Q: The target is the RNA polymerase sigma factor SigS from Spirochaetota, possibly a single domain of it: MFARYDLYIFKLVFSFATRISLLAEIDDLKAEANIAFLDAVKSFDPEMNVNFSVYLRCIVRNRLLTYVKLRNKASSEQIESFTNIIESEVDSFKENYDVLAFEPIIMNKIKKIIQNLSDFERKVFLQYIDLVKVSEIANILGLNKKSVENAIYRVKTKFVNEFDEEEILIMTSITNFKEKIKIIMDSLT

The starting minibinder is: PPEVELTPEEEAYMREIRRKALVRVGFELALLKSSDVSEEFIQRYREYAIAVFERYLELRRAGDHEAADDLVDRLIYLPQPPDPPAELE

Here is the predicted structure of the unmutated complex.
């Protein structure tokens, strides 16, 4: 089954490399696309709004874009790579990401993280996503500040463990992100 | 100060810290962009995240690993973007 996607993946990579004048690195780009394929197989949910071929194209394209941004040879270039990623969600990469195709994937991961939160963590998280300061959350819930900080840390650790850099770029492009999270939290009550 | 060549192990560690920082920063940016905050505040948060990571790299290259780890822990642990320092206006 996976061998049947080799031609499709190569066509995606060749089209991408031609578009950005990077054909000399096509073998490296294909290696990245094959990794994206394995990730797509593992993360695909048949309940998504897209078929697998569309999903795969999006995952491959996003991974290749991230690779191009991060292909620095020297460690001294790490800060430029970080800067480029953080700033890129402002302008040029929006045109190249298929945000609508990936949004259900990202939101499903967030739903699973929320499902694994304790009742305390959910109460803190609900206030946190409304940008309520830690000291105010502590007052609202009748707790000390350290307990609230620890809960936020545990929630963030679960997010850090579930998302990679590519998925974060997509996440920053989701419209009404906060309200979509609130809908998930309401559905799980 | 001149750049120090990193070992492969140090490079792998720094990449993992960068990944963790990017995931945290990206989640915060997604929240901020969907919230009632100004684009100027969002841009200040981006600049803060970049400055913290730049300072982290400086401390690692200078060999001040304890200060570097403490600084990146602040970025990972921060529940919200900090208020801008007065001197950044």
């Amino acid at each position: 089954m996976f061998a049947r996607y080799d031609l499709y993946i190569f066509k995606l990579v060749f089209s991408f490399a031609t578009r950005i004048s990077l054909l000399a690195e096509i073998d490296d780009l294909k290696a990245e696309a094959n990794i994206a394929f394995l990730d797509a197989v593992k993360s695909f949910d048949p309940e998504m709004n897209v078929n697998f071929s569309v999903y795969l194209r999006c995952i491959v394209r996003n991974r290749l874009l991230t690779y191009v941004k991060l292909r620095n040879k020297a460690s001294s270039e790490q800060i430029e790579s970080f800067t480029n990623i953080i700033e890129s969600e402002v302008d040029s990469f929006k045109e190249n990401y298929d945000v609508l195709a990936f949004e259900p994937i990202i939101m499903n991961k967030i739903k699973k993280i929320i499902q694994n939160l304790s009742d305390f963590e959910r109460k803190v998280f609900l206030q946190y996503i409304d940008l309520v300061k830690v000291s105010e959350i502590a007052n609202i819930l009748g707790l000390n500040k350290k307990s609230v900080e620890n809960a936020i840390y545990r929630v963030k650790t679960k997010f850090v463990n579930e998302f990679d850099e590519e998925e974060i770029l997509i996440m920053t492009s989701i419209t009404n992100f906060k309200e979509k999270i609130k809908i998930i939290m309401d559905s799980l009550t | 100060p001149p750049e120090v060549e990193l070992t492969p192990e140090e490079e792998a560690y720094m990449r993992e810290i960068r990944r963790k920082a990017l995931v945290r920063v990206g989640f915060e940016l997604a929240l901020l962009k969907s919230s009632d905050v100004s684009e100027e505040f969002i841009q200040r948060y981006r600049e803060y995240a970049i400055a913290v990571f730049e300072r982290y790299l400086e401390l690692r290259r200078a060999g001040d690993h304890e200060a570097a780890d403490d600084l990146v822990d602040r970025l990972i642990y921060l529940p919200q973007p900090p208020d801008p320092p007065a001197e950044l206006e």

A: All structures and binding changes discussed here are computed by a model, not measured.

Q: The first trial makes the binder swaps Ala21→Phe, Glu28→Met and Pro79→Val. On the target, Ala21 touches Phe82, Glu28 hydrogen-bonds to Tyr128 and salt-bridges Lys156, and Pro79 rests against Tyr128 and Val134. How does binding shift, if at all?

A: Predicted binding hardly shifts, so the starting design remains the template, the best so far. Phe21 still touches target Phe82, while Val79 only grazes the surface. Met28 loses the polar bonds but meets target Tyr128 and Leu131, which may compensate.

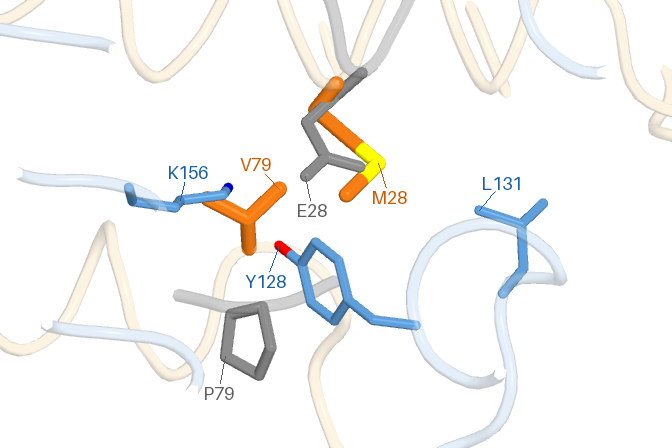
Pro79→Val and Glu28→Met near target Tyr128, Leu131 and Lys156, with old side chains gray, new ones orange and target residues blue. Only one of the repeated predictions is pictured each time, with dashes for its possible hydrogen bonds; the text follows the consensus of the predictions, so the two can differ.

Q: Is binding preserved with Ala21→Gly, Leu31→Thr and Ile50→Leu? Ala21 touches target Phe82; Leu31 meets target Tyr128, Ile129 and Phe177; Ile50 covers target Phe82, Thr83, Ile86 and Glu87.

A: No, it is predicted to fall sharply, with no reliable pose. Glycine and threonine may weaken the first helix and shrink its hydrophobic face.

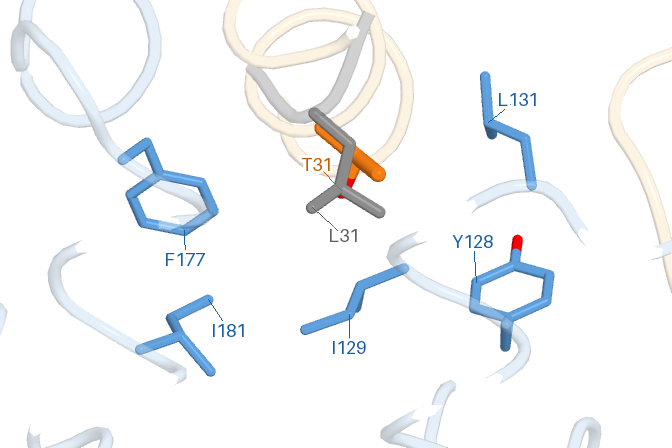
Leu31→Thr near target Tyr128, Ile129 and Phe177.

Q: Arg24 sits near the like charge of target Lys156, Ile50 covers the target's Phe82 patch, and Leu78 grazes target Tyr128 and Lys156. Claim: Arg24→Phe, Ile50→Lys and Leu78→Phe make a better binder. Agree or disagree?

A: Disagree; the prediction is about equal, and the template stays. Phe24 lies against target Lys156 and Val160, Lys50 keeps only target Thr83, and Phe78 remains peripheral. Relieved repulsion may offset lost packing.

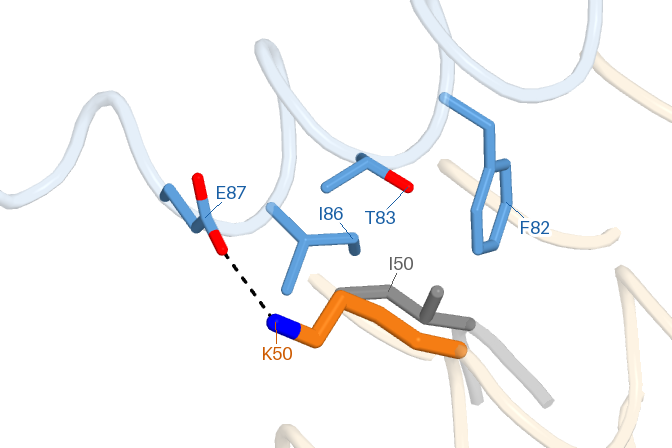
Ile50→Lys near target Phe82, Thr83, Ile86 and Glu87.

Q: How does binding shift with Ala30→Asp, Arg46→Gln and Phe53→Ala? On the target, Ala30 touches Met171 and Phe177, Arg46 meets Ile86 and Val90 and salt-bridges Glu89, and Phe53 covers Ile79 and Phe82.

A: It shifts far downward in the model, leaving no trustworthy pose. A charge facing hydrophobic residues could be responsible, as could losing the second helix's contacts.

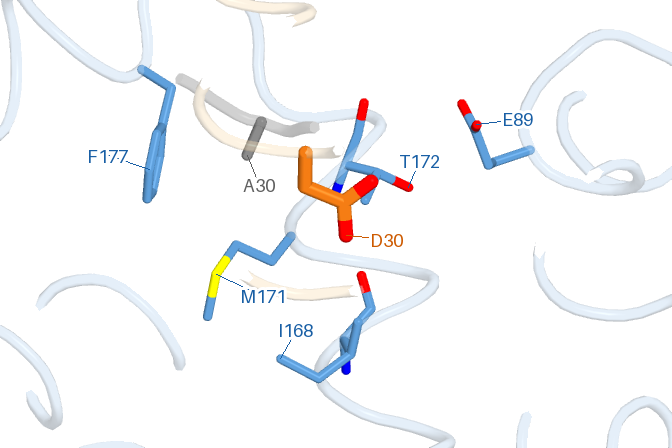
Ala30→Asp, overlaid on the template's pose, near target Met171, Thr172 and Phe177.

Q: Is binding preserved with Lys20→Leu, Phe27→Met and Glu54→Ile? On the target, Lys20 touches Val160, Glu54 touches Ile79, and Phe27 nestles among Phe125, Phe159, Met171, Phe177 and Ile181.

A: No, predicted binding is reduced. Leu20 and Ile54 make no lasting contact, and Met27 keeps only target Phe125 and Phe159. The binder moves, and its Arg18 and Arg19 lose hydrogen bonds. Methionine may underfill the pocket, though its effect is not isolated.

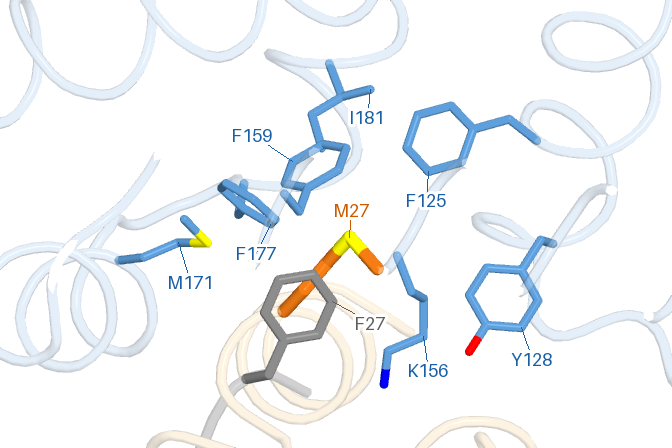
Phe27→Met near target Phe125, Phe159, Met171 and Phe177.

Q: Ala30 faces target Met171 and Phe177. Claim: Ala30→Phe alone makes a better binder. Agree or disagree?

A: Disagree; predicted binding is far worse, and the binder cannot be placed with confidence. The first helix probably sits too close to the target here to admit a ring.

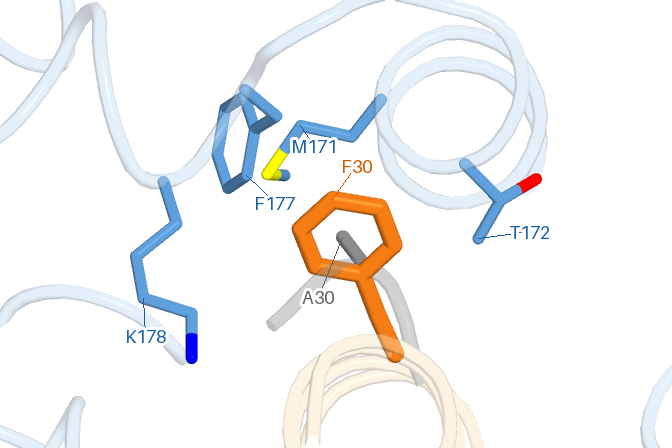
Ala30→Phe near target Met171, Thr172, Phe177 and Lys178.

Q: Leu22 lies against target Phe82, Ile85, Ile86 and Glu165. How does binding shift with Leu22→Met?

A: It stays about level in the model. Methionine reaches the same residues, and binder Arg18 picks up target Gln78. A flexible hydrophobic chain of similar size seems to do the same job.

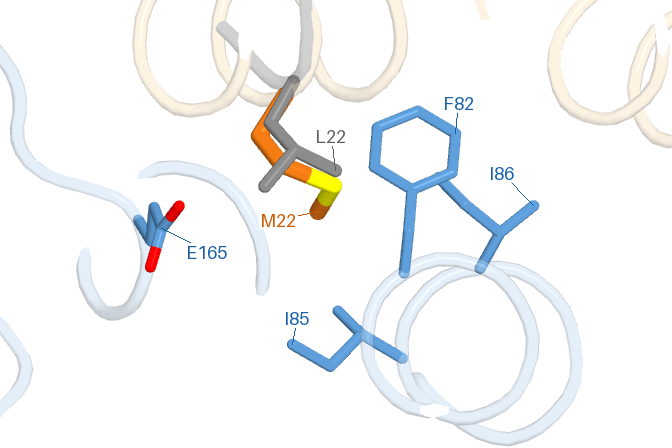
Leu22→Met near target Phe82, Ile85, Ile86 and Glu165.

Q: Is binding preserved with Leu22→Pro, replacing the same leucine on that patch?

A: No, it is predicted to drop steeply, and no dependable pose emerges. Proline lacks a backbone hydrogen-bond donor and probably disrupts the first helix.

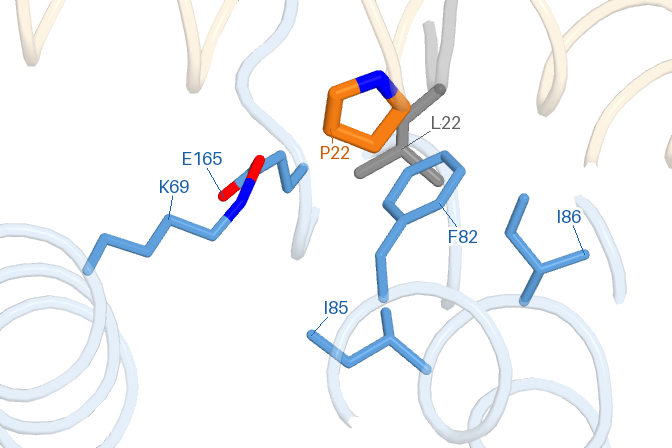
Leu22→Pro near target Phe82, Ile85, Ile86 and Glu165.

Q: Leu78, in the loop after the third helix, only brushes target Tyr128 and Lys156. Claim: Leu78→Gly makes a better binder. Agree or disagree?

A: Agree; it is predicted to bind better and becomes the template. The backbones of Gly78 and Pro79 now hydrogen-bond to target Lys156. Binder Tyr77 gains target Thr157, though Pro79 leaves target Tyr128. Glycine's flexibility probably lets the loop turn its backbone toward the lysine.

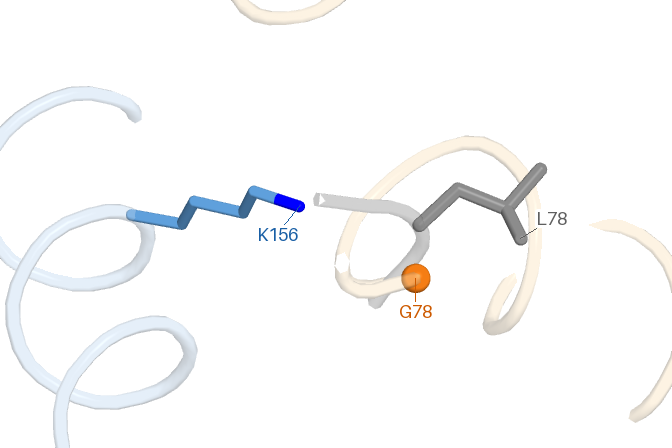
Leu78→Gly near target Lys156.

Q: How does binding shift with Ser35→Leu, Ile50→Leu and Pro79→Tyr? On the target, Ser35 touches Leu131 and hydrogen-bonds to Lys178, Ile50 covers the Phe82 patch, and Pro79 meets Val134 and bonds to Lys156.

A: Predicted binding shifts far downward, with the pose uncertain. Losing serine's bond or reshaping the loop could matter. Ile50→Leu appears in an earlier steep drop too, but never alone.

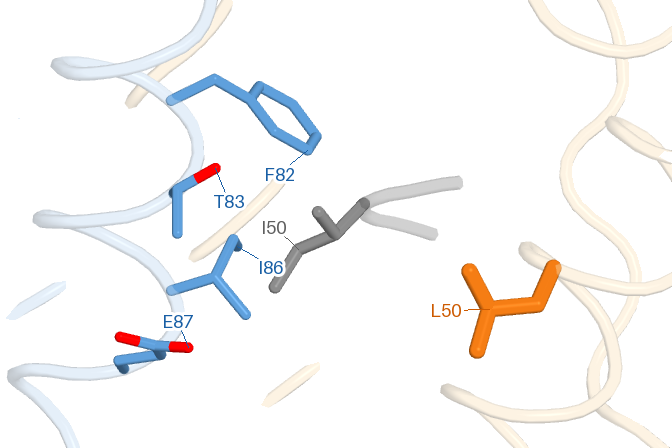
Ile50→Leu, overlaid on the template's pose, near target Phe82, Thr83, Ile86 and Glu87.

Q: Is binding preserved with Leu22→Val, Leu31→Met and Glu54→Lys? Leu22 meets target Phe82, Ile85, Ile86 and Glu165; Leu31 meets target Tyr128, Ile129 and Phe177; Glu54 touches target Ile79.

A: No, modelled binding is reduced. Val22 trades target Ile86 for Ile168, Met31 trades target Tyr128 for Lys178, and Lys54 keeps target Ile79. These exchanges don't clearly explain the loss; valine's poorer fit to helices may contribute.

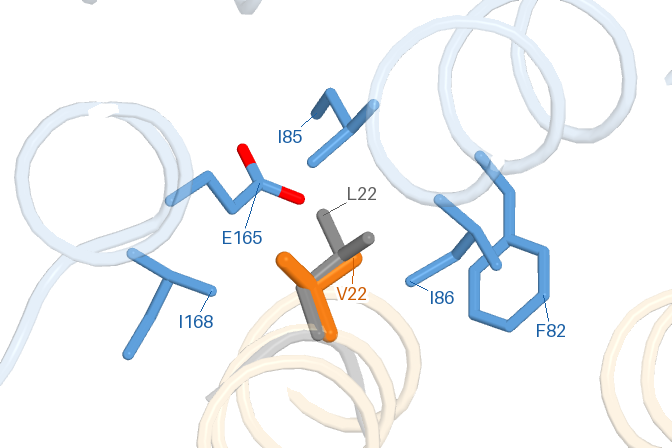
Leu22→Val near target Phe82, Ile86, Glu165 and Ile168.

Q: On the target, Lys20 touches Val160, Tyr77 covers Tyr153 and Thr157, and Pro79 meets Val134 and bonds to Lys156. Claim: Lys20→Asn, Tyr77→Gly and Pro79→Gln make a better binder. Agree or disagree?

A: Disagree; it is expected to bind worse. Asn20 keeps target Val160, but Gly77 loses contact and Gln79 merely skims the surface, without the backbone bond. Replacing both neighbors of Gly78 may leave the loop too floppy, despite new contacts from binder Arg24.

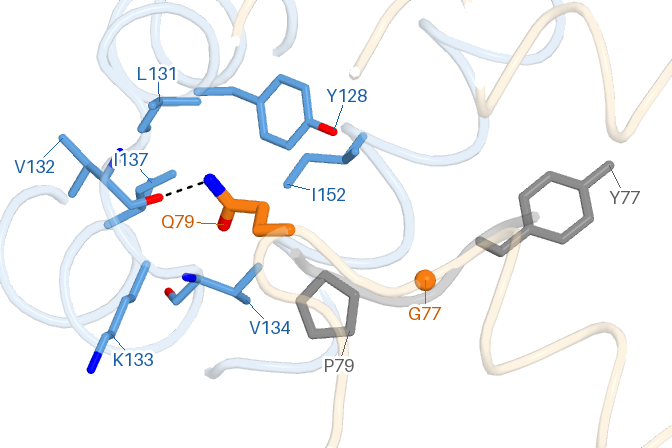
Pro79→Gln and Tyr77→Gly, shown with target Tyr128, Val134 and Ile152.

Q: How does binding shift with Leu22→Arg, Arg24→Asn and Phe53→Trp? Leu22 meets target Phe82, Ile85, Ile86 and Glu165, Arg24 presses against target Lys156, and Phe53 covers target Ile79 and Phe82.

A: It shifts upward in the model, and all three swaps join the template. Arg22 keeps target Phe82 and Ile85 while salt-bridging Glu165. Asn24 touches target Lys156 without repulsion, and binder Glu28 regains its salt bridge to that lysine. Trp53 covers the same pair as before. Better charge matching plausibly outweighs losses elsewhere, including binder Lys33's bridge to target Glu89, but no single swap can be credited.

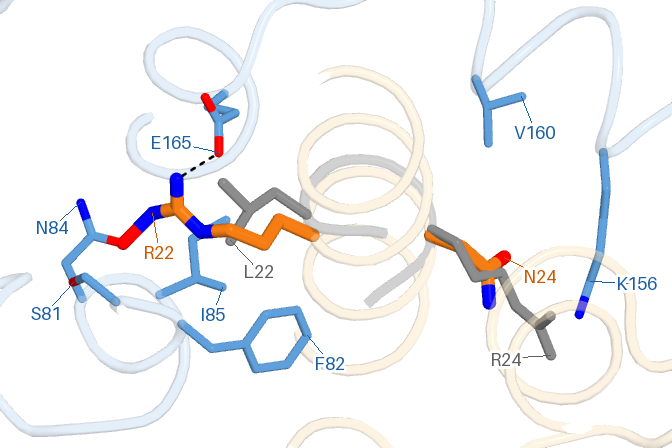
Leu22→Arg and Arg24→Asn near target Phe82, Ile85, Lys156 and Glu165.

Q: Is binding preserved with Ala51→Gly, Gln80→Gly and Pro82→Ile? Ala51 has no regular target partner, Gln80's backbone hydrogen-bonds to target Tyr128, and Pro82 grazes target Tyr128 and Leu131.

A: Yes, predicted binding is essentially preserved, and the template stays. Gly80 loses the bond, while Ile82 settles against target Leu131 and Lys133, perhaps an even exchange.

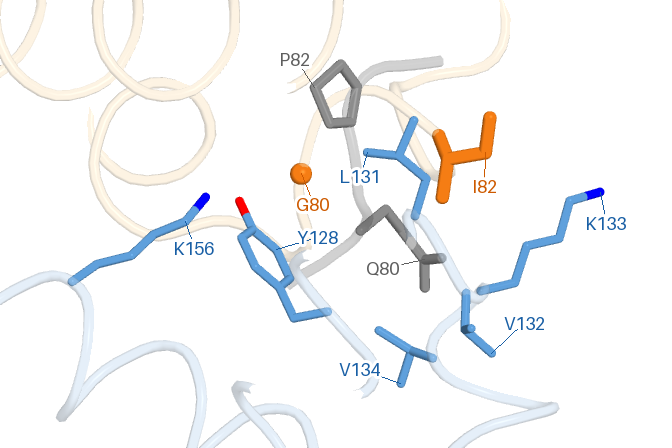
Gln80→Gly and Pro82→Ile near target Tyr128, Leu131 and Lys133.

Q: Leu88, in the binder's tail, makes no consistent contact. Claim: Leu88→Met makes a better binder. Agree or disagree?

A: Disagree; the prediction is about equal. Met88 also stays off the target, which probably explains why.

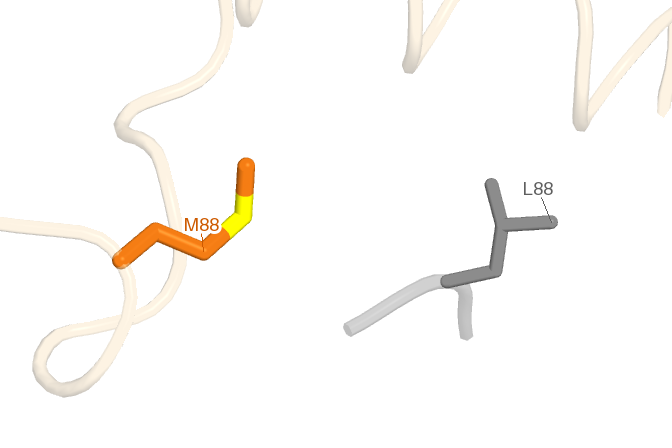
Leu88→Met, with no target residue close enough to draw.

Q: Which design is best overall?

A: The template carrying Leu22→Arg, Arg24→Asn, Phe53→Trp and Leu78→Gly. It is predicted to bind far better than the start, with a confidently modelled interface: PPEVELTPEEEAYMREIRRKARVNVGFELALLKSSDVSEEFIQRYREYAIAVWERYLELRRAGDHEAADDLVDRLIYGPQPPDPPAELE

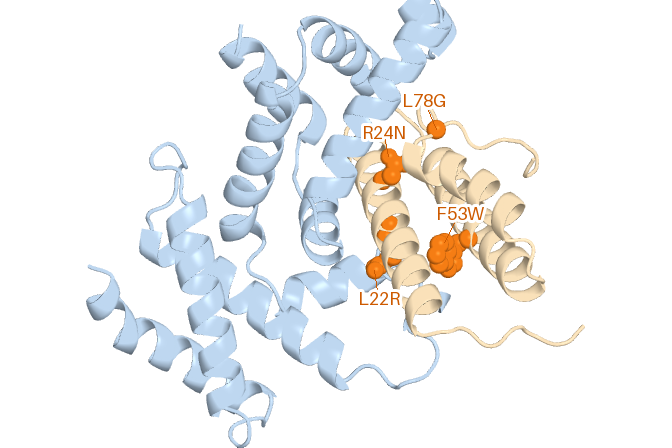
The final complex, with the target pale blue, the binder pale orange and the changed side chains as orange spheres.

Q: What does this target want from a binder?

A: The predictions favor an intact first helix with a hydrophobic face: an aromatic Phe27 in the pocket around target Phe125 and Phe159, a small Ala30, and aliphatic Val23 and Leu31. On the second helix, they favor Ile50 against target Ile86 and an aromatic at binder position 53 over target Ile79 and Phe82.

Around that core, they favor matched charges: binder Arg18 and Arg22 near target Glu165, and Glu28 with a neutral residue 24 near target Lys156, though that evidence comes from combined swaps. Binder Gly78, between Tyr77 and Pro79, offers that lysine its backbone. The clearest things to avoid are proline at binder position 22 and bulk at 30. Less certainly, the predictions disfavor a charge at 30 and losing the rings at 27, 53 or 77.